# Mutating a nanobody against a RelE/ParE family toxin

The target is a type II toxin-antitoxin system RelE/ParE family toxin from Spirosomataceae.

Target sequence: MNQAKEVYWSALAKDTYADLLKYLLDNYPSEIAINLDEKVKNLINSLQYFDQLCPPSKVVKNYHKCVINKHNSLIYRINNNHIEIVAFIDNRSDFAY

Starting nanobody, numbered sequentially along the chain: QVQLQESGGGLVQAGGSLRLSCAASGSIFFANAMGWYRQAPGKQRELVAVINSKGTGYADSVKGRFTISRDNAKNTVYLQMDSLRPEDTAVYYCNALRNSPEITFYWGQGTQVTVSS

Structure prediction before any mutation:
Amino acid sequence: MNQAKEVYWSALAKDTYADLLKYLLDNYPSEIAINLDEKVKNLINSLQYFDQLCPPSKVVKNYHKCVINKHNSLIYRINNNHIEIVAFIDNRSDFAY
Amino acid sequence: QVQLQESGGGLVQAGGSLRLSCAASGSIFFANAMGWYRQAPGKQRELVAVINSKGTGYADSVKGRFTISRDNAKNTVYLQMDSLRPEDTAVYYCNALRNSPEITFYWGQGTQVTVSS
């Protein structure tokens, strides 16, 4: 039985997620942003128990990349037995992660 | 489209037990994780239990009372719920998570569990 790891959000993750949600709210019905937020919450809940759920980054050691949808990915790492949400990125610019 | 089918919900008195089943169809069985969520009226859906090939996890509120398990031959995931309490009353949803090509959650239709005091 796995214990849930605590989750911390980096400043960059908070900023990039807020930008993503704002973009969706500005350009689409609110249901789109709500559904993305639910998906992200559910993903993080799973990561708390299964920290290897998403593949390792090929670019940055110890980063993992979860492809959320066609356009965006969530980057995380395991840091001192905690899950750190590092950033939300556009998939077209994932070469840095 | 429904690729997960829950069953086993119902009405039970506090202290009782129920076993929920979730039959998975097709390739959904090879999901990276499967689990159970629940949603009580007026509340957000919350994680109850998860299972993959490497282990299990439980929300603190159900730890020691609920057990998730998997029968690979039947493509079925179970939730054994013991020592039920009225606060366990909710619609229980089976789910599956695939991590490729993108994160995808599959949800069943839900099964009602009602625990009377």

Nothing here was measured; all structures and effects on binding are computational predictions.

## 1. I103W

In the binder's CDR3, I103 lay against target K39, L43 and C66, with backbone hydrogen bonds to K39 and V67. Predicted binding fell sharply with I103W.

Tryptophan kept the backbone bonds and reached target L53 and C54. Despite gains elsewhere, binder L97 and N99 lost hold of L53, and A33 left target F50. The large ring probably crowded its neighbours out of place.

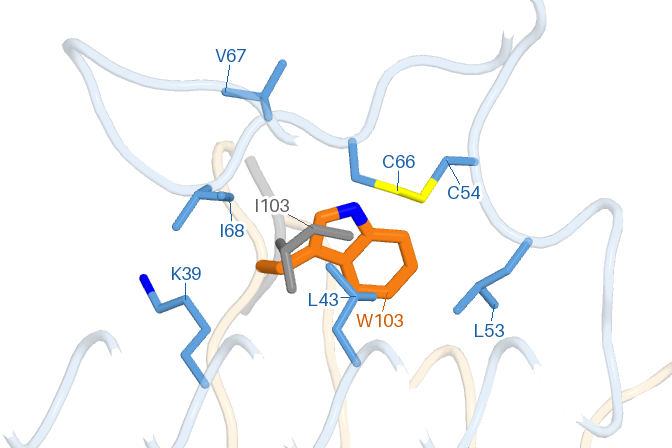
Close-up of I103W near target K39, L43, L53 and C66, with the old side chain gray, the new one orange and target residues blue. Here and below, any dashes link polar atoms that lie close in one sampled model; the discussion ignores those that don't recur across predictions.

## 2. G55W

Binder G55, in CDR2, only grazed target F50. Carrying G55W, the modelled complex appeared less stable than with the parent sequence.

Tryptophan touched target N2 and F50, while binder K63 lost contact with target M1. Glycine permits backbone angles that other residues resist, and the added contact may not have repaid that loss.

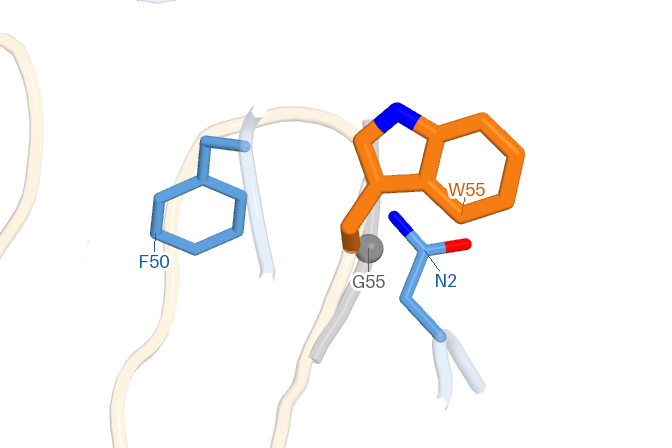
G55W beside target N2 and F50.

## 3. V50A

Binder V50, also in CDR2, rested against the target aromatics Y49 and F50. The V50A mutant was expected to bind about as tightly as the parent sequence.

Alanine still touched F50 but no longer reached Y49, suggesting that valine's contact with Y49 had contributed little.

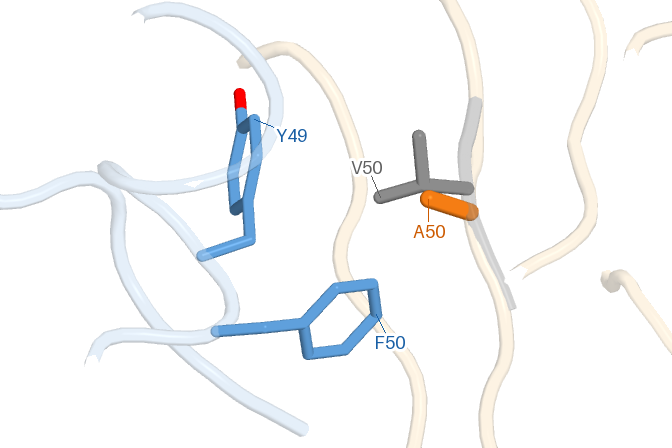
V50A with target Y49 and F50.

## 4. L97R

In CDR3, binder L97 made a hydrophobic contact with L53 in a target loop. Against the parent sequence, L97R lost heavily on predicted affinity.

The mutant could not be placed reliably on the target, so its contacts are unknown. A long, charged side chain would plausibly be costly to bury against leucine.

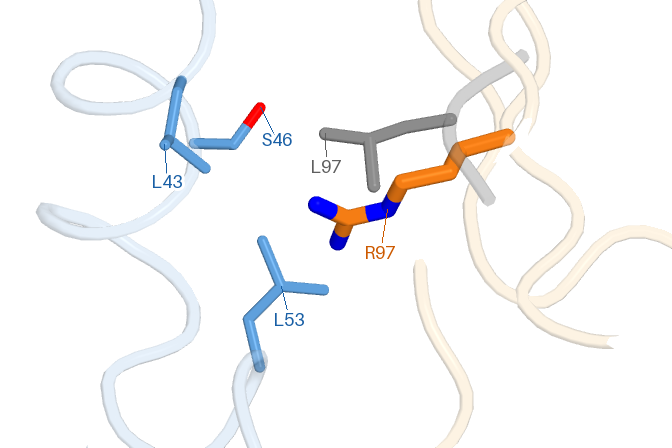
L97R laid onto the parent's pose, near target L43, S46 and L53.

## 5. G57I

Binder G57, in CDR2, lightly brushed target N2 and Y49. With G57I, computed binding dropped steeply.

Isoleucine met target N2 and F50, and binder E102 gained a salt bridge to target K39. However, binder A33 and N52 came off F50, and V50 came off Y49. The side chain seems to have wedged CDR2 away from the aromatic pair.

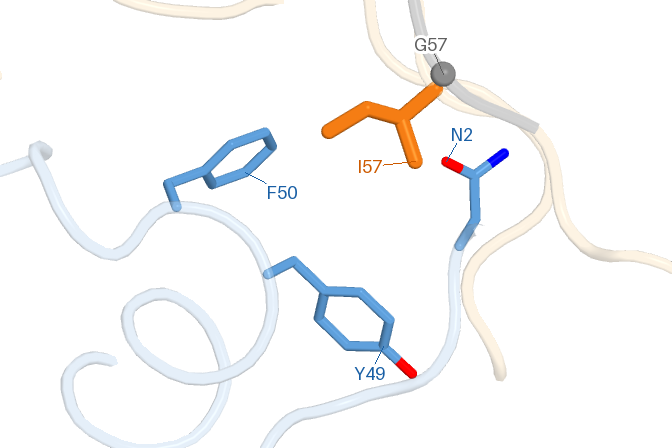
G57I near target N2, Y49 and F50, with the old binder laid onto the new pose.

## 6. G57A

This mutant added just a methyl group to the same glycine beside target N2 and Y49. The predicted complex looked much less stable than the parent's.

Alanine touched Y49, and the E102 salt bridge reappeared. But binder V50 left Y49, and the backbone hydrogen bonds from binder T56 to N2 and from Y58 to Y49 disappeared. Close backbone approach here probably leaves no room for a side chain.

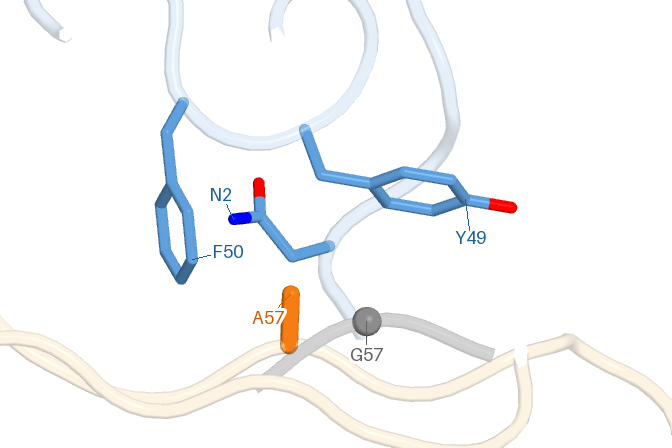
G57A among target N2, Y49 and F50.

## 7. I103L

Binder I103, lying between the target's K39/L43 helix and its C66 strand, became leucine. The mutant was predicted to bind less tightly than the parent sequence.

Leucine kept the backbone bonds but traded target C66 for I68. Binder E102 lost target V67, while W107 gained target N42. Since leucine and isoleucine are the same size, shape probably mattered: branching at the beta carbon suits an extended backbone paired with a strand.

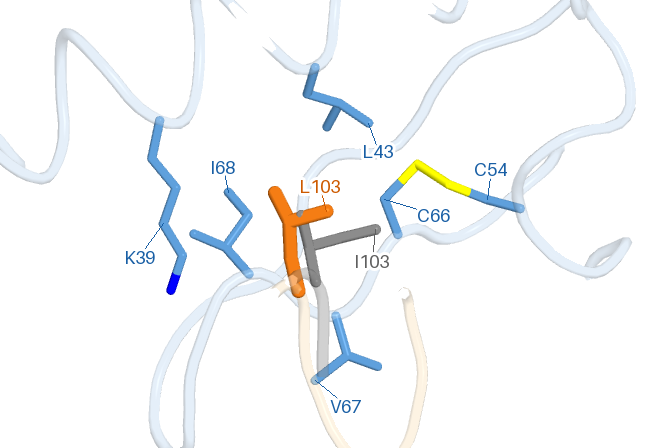
I103L with target K39, L43, C66, V67 and I68.

## 8. V50L

Binder V50, against target Y49 and F50, was lengthened to leucine. The V50L mutant beat the parent sequence on predicted affinity.

Leucine kept both aromatic contacts and also reached S46 on the target helix. It likely filled space that valine and alanine both left empty. V50L was carried forward into the parent sequence.

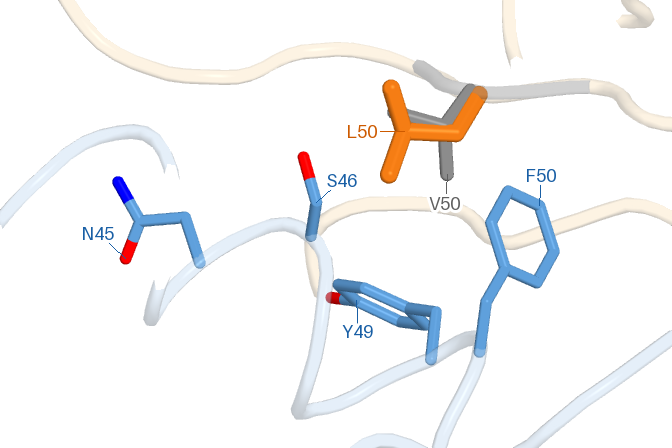
V50L beside target S46, Y49 and F50.

## 9. I103V

I103V shortened the binder side chain touching target K39, L43 and C66 by one carbon. Computed binding moved neither up nor down to any clear degree.

Valine lost C66 but retained K39, L43 and the backbone bonds. This fits a preference for compact, beta-branched hydrophobes, with the C66 contact dispensable. The parent sequence kept isoleucine.

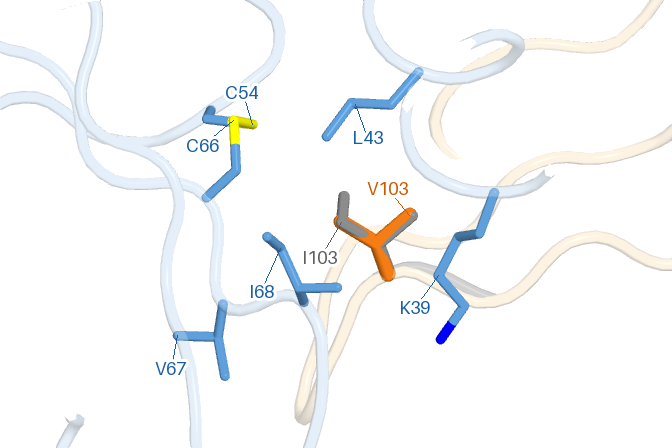
I103V with target K39, L43, C66 and V67.

## 10. L97I

Binder L97, the partner of target L53, was exchanged for its isomer. Carrying L97I, the modelled complex appeared far less stable.

Isoleucine still touched L53, and the only loss was binder I103's contact with target C66, which the previous mutant had managed without. The contacts therefore don't explain so large a drop. Leucine's particular shape may be needed here.

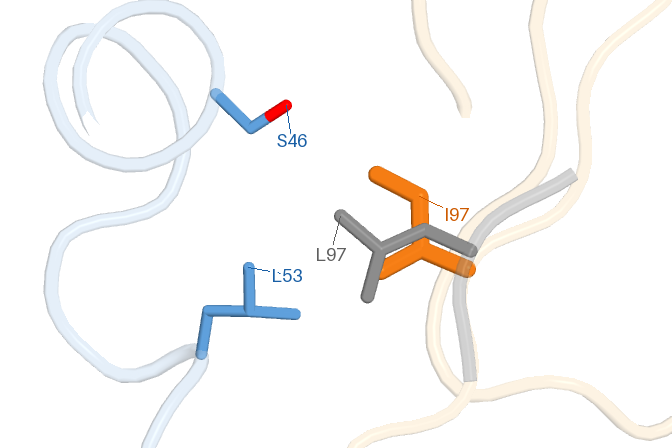
L97I near target S46 and L53.

## 11. A59S

Binder A59, at the end of CDR2, had only a glancing contact with target Y49. After A59S, the binder was expected to hold the target about as tightly as before.

Serine stayed just as peripheral, and its hydroxyl apparently found no partner on the target. The mutation was not kept.

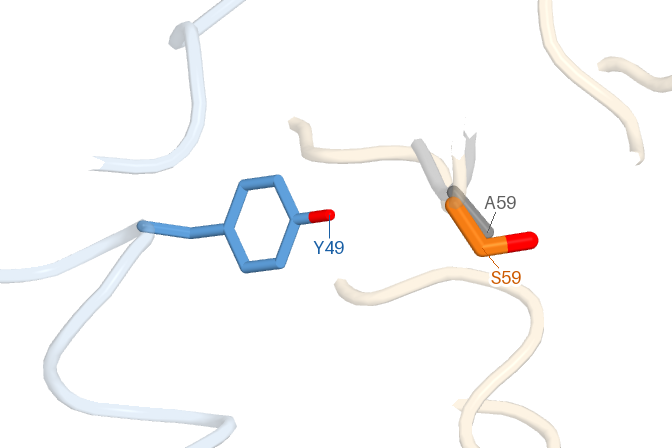
A59S beside target Y49.

## 12. K54A

Binder K54, in CDR2, made no consistent contact with the target. Against the parent sequence, K54A came out ahead on predicted affinity.

Alanine only skimmed target N2, too little to explain the gain. Removing a long, flexible, charged side chain may have helped the loop settle. K54A joined V50L in the parent sequence.

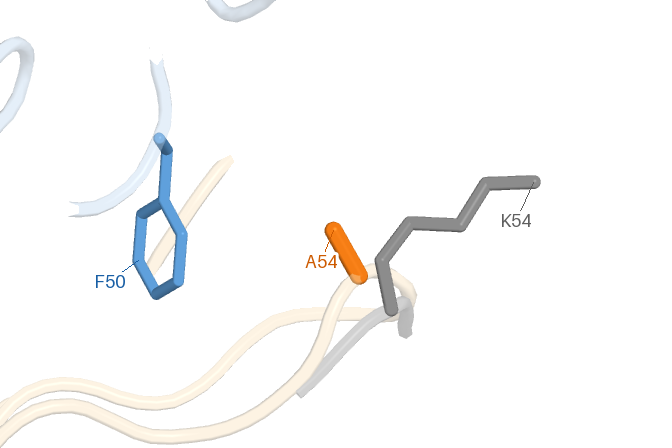
K54A near target F50.

## 13. T56P

In CDR2, the backbone of binder T56 was hydrogen-bonded to that of target N2. T56P sent predicted binding sharply downward.

The bond survived, so the contacts offer no explanation. Proline restricts backbone angles and lacks an amide hydrogen, either of which could have strained the loop.

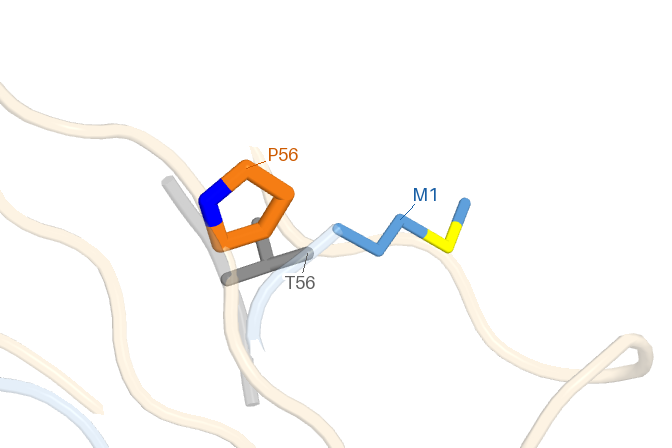
T56P near target M1.

## 14. F105Y

Binder F105, in CDR3, lay along the target helix at K39, N42 and L43. With F105Y, the computed complex looked much less stable than the parent's.

Tyrosine formed hydrogen bonds to the backbone of N42 and L43 but lost the hydrophobic contact with L43. Helical backbone groups are mostly bonded already, so these bonds probably did not repay the cost of burying a hydroxyl.

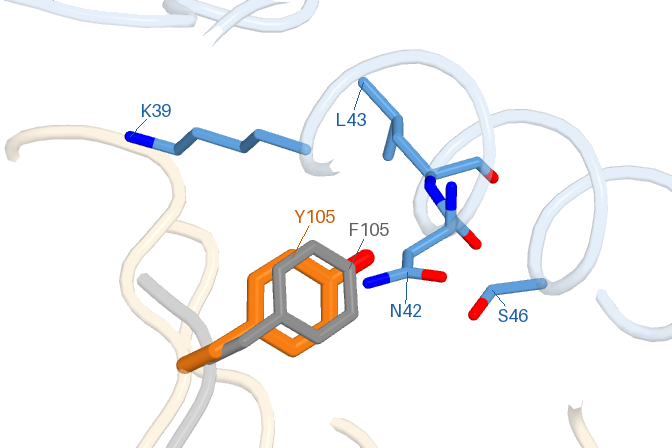
F105Y against target K39, N42, L43 and S46.

## 15. A54H

The binder's new A54, just within reach of target N2, became histidine. This mutant was predicted to bind less tightly than the parent sequence.

Histidine had no lasting contact with the target. As alanine had also outperformed lysine, a small residue may suit this position, though the contacts don't show why.

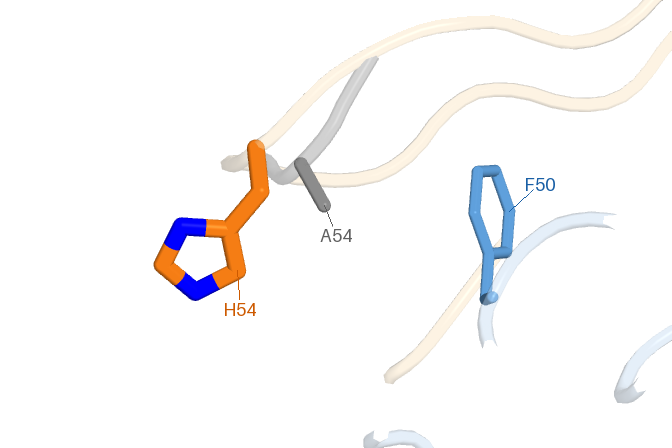
A54H near target F50.

## 16. G55P

In the current parent sequence, binder G55 lightly touched target N2 and F50. G55P trailed far behind on predicted affinity.

Proline made no consistent target contact. Binder L50 lost both Y49 and F50, and framework residue Y37 lost target N42. The rigid ring probably reshaped CDR2 and disturbed the surrounding interface.

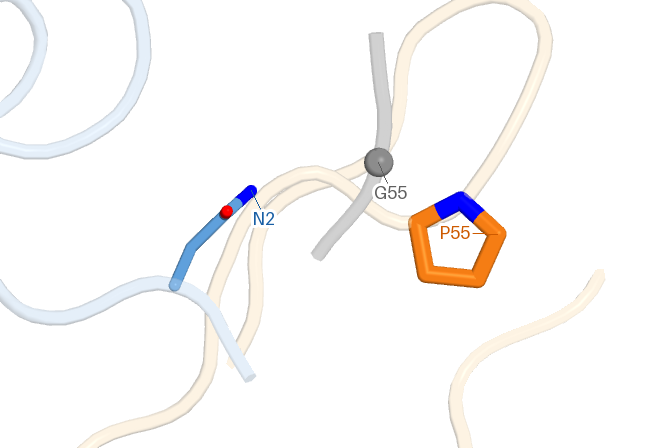
G55P near target N2.

## 17. I103Q

I103Q put a polar amide where binder I103 met target K39, L43 and C66. Predicted binding declined steeply.

No dependable binding arrangement emerged for this mutant. Glutamine is neither hydrophobic nor beta-branched, so it lacks both features that the other substitutions here pointed to.

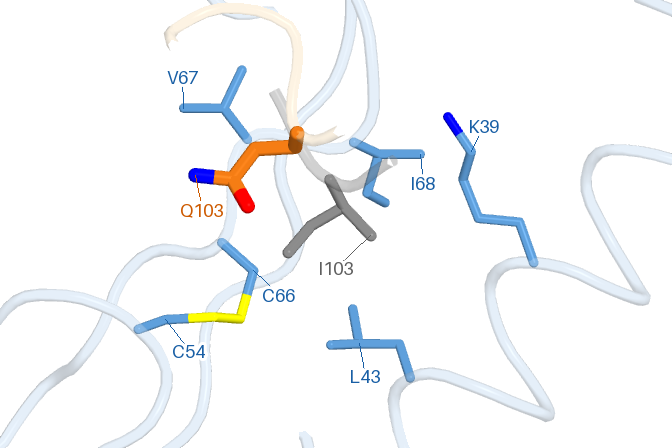
I103Q laid onto the parent's pose, among target K39, L43, C66 and V67.

## 18. G55F

Binder G55, at the fringe of target N2 and F50, was replaced with phenylalanine. The modelled complex appeared far less stable than with the parent sequence.

The ring touched F50 and no losses showed elsewhere, so the contacts don't account for the drop. With tryptophan and proline also unfavorable, the loop likely depends on glycine's backbone freedom.

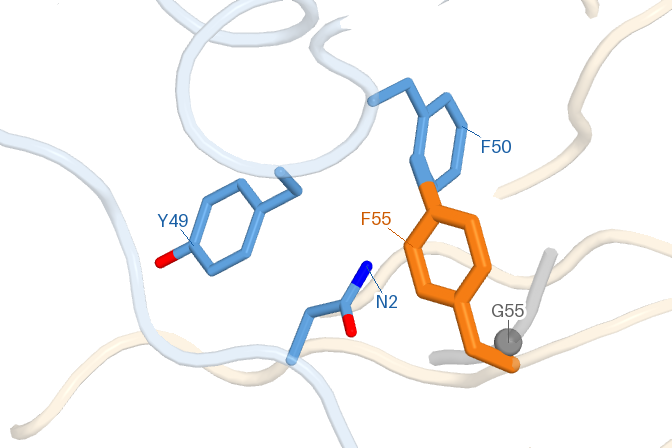
G55F with target N2, Y49 and F50.

## 19. L50I

Binder L50, touching target S46, Y49 and F50, became isoleucine. The mutant was expected to bind about as tightly as the parent sequence.

Isoleucine reached the same residues, suggesting that reach matters more than branching at this position. Leucine was retained.

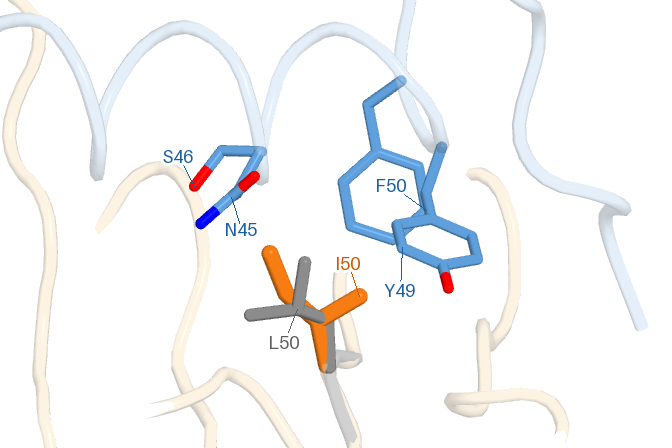
L50I beside target S46, Y49 and F50.

## The final design

The best design carried V50L and K54A. It was predicted to bind better than the starting nanobody, with a confidently modelled interface.

Final sequence: QVQLQESGGGLVQAGGSLRLSCAASGSIFFANAMGWYRQAPGKQRELVALINSAGTGYADSVKGRFTISRDNAKNTVYLQMDSLRPEDTAVYYCNALRNSPEITFYWGQGTQVTVSS

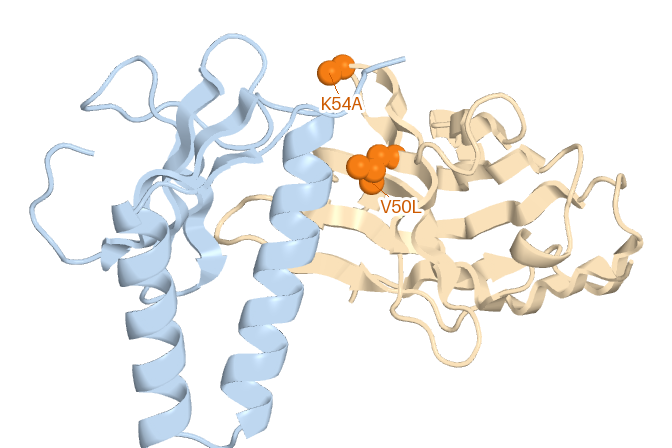
The whole final complex, with the target pale blue, the binder pale orange and the side chains at V50L and K54A as orange spheres.

## What this target wants from a binder

Around target S46, Y49 and F50, the predictions favor leucine or isoleucine at binder position 50, long enough to reach S46. Binder A33, L47 and N52 also line the aromatic pair, while T56 and Y58 form backbone hydrogen bonds to target N2 and Y49. In this CDR2 loop, they favor glycine at 55 and 57, alanine over lysine or histidine at 54, and no proline at 56. Position 59 accepts alanine or serine.

In CDR3, the predictions favor precisely shaped hydrophobes: leucine at 97 against target L53, isoleucine or valine at 103 between L43 and the V67 strand, and phenylalanine at 105 along the K39 to L43 helix. Binder N99 and E102, which were not varied, add hydrogen bonds to the backbone of target L53 and K70.

The predictions argue against putting polar or charged groups in those hydrophobic sites, adding bulk at 103, or giving up either CDR2 glycine, even when the replacement makes new contacts.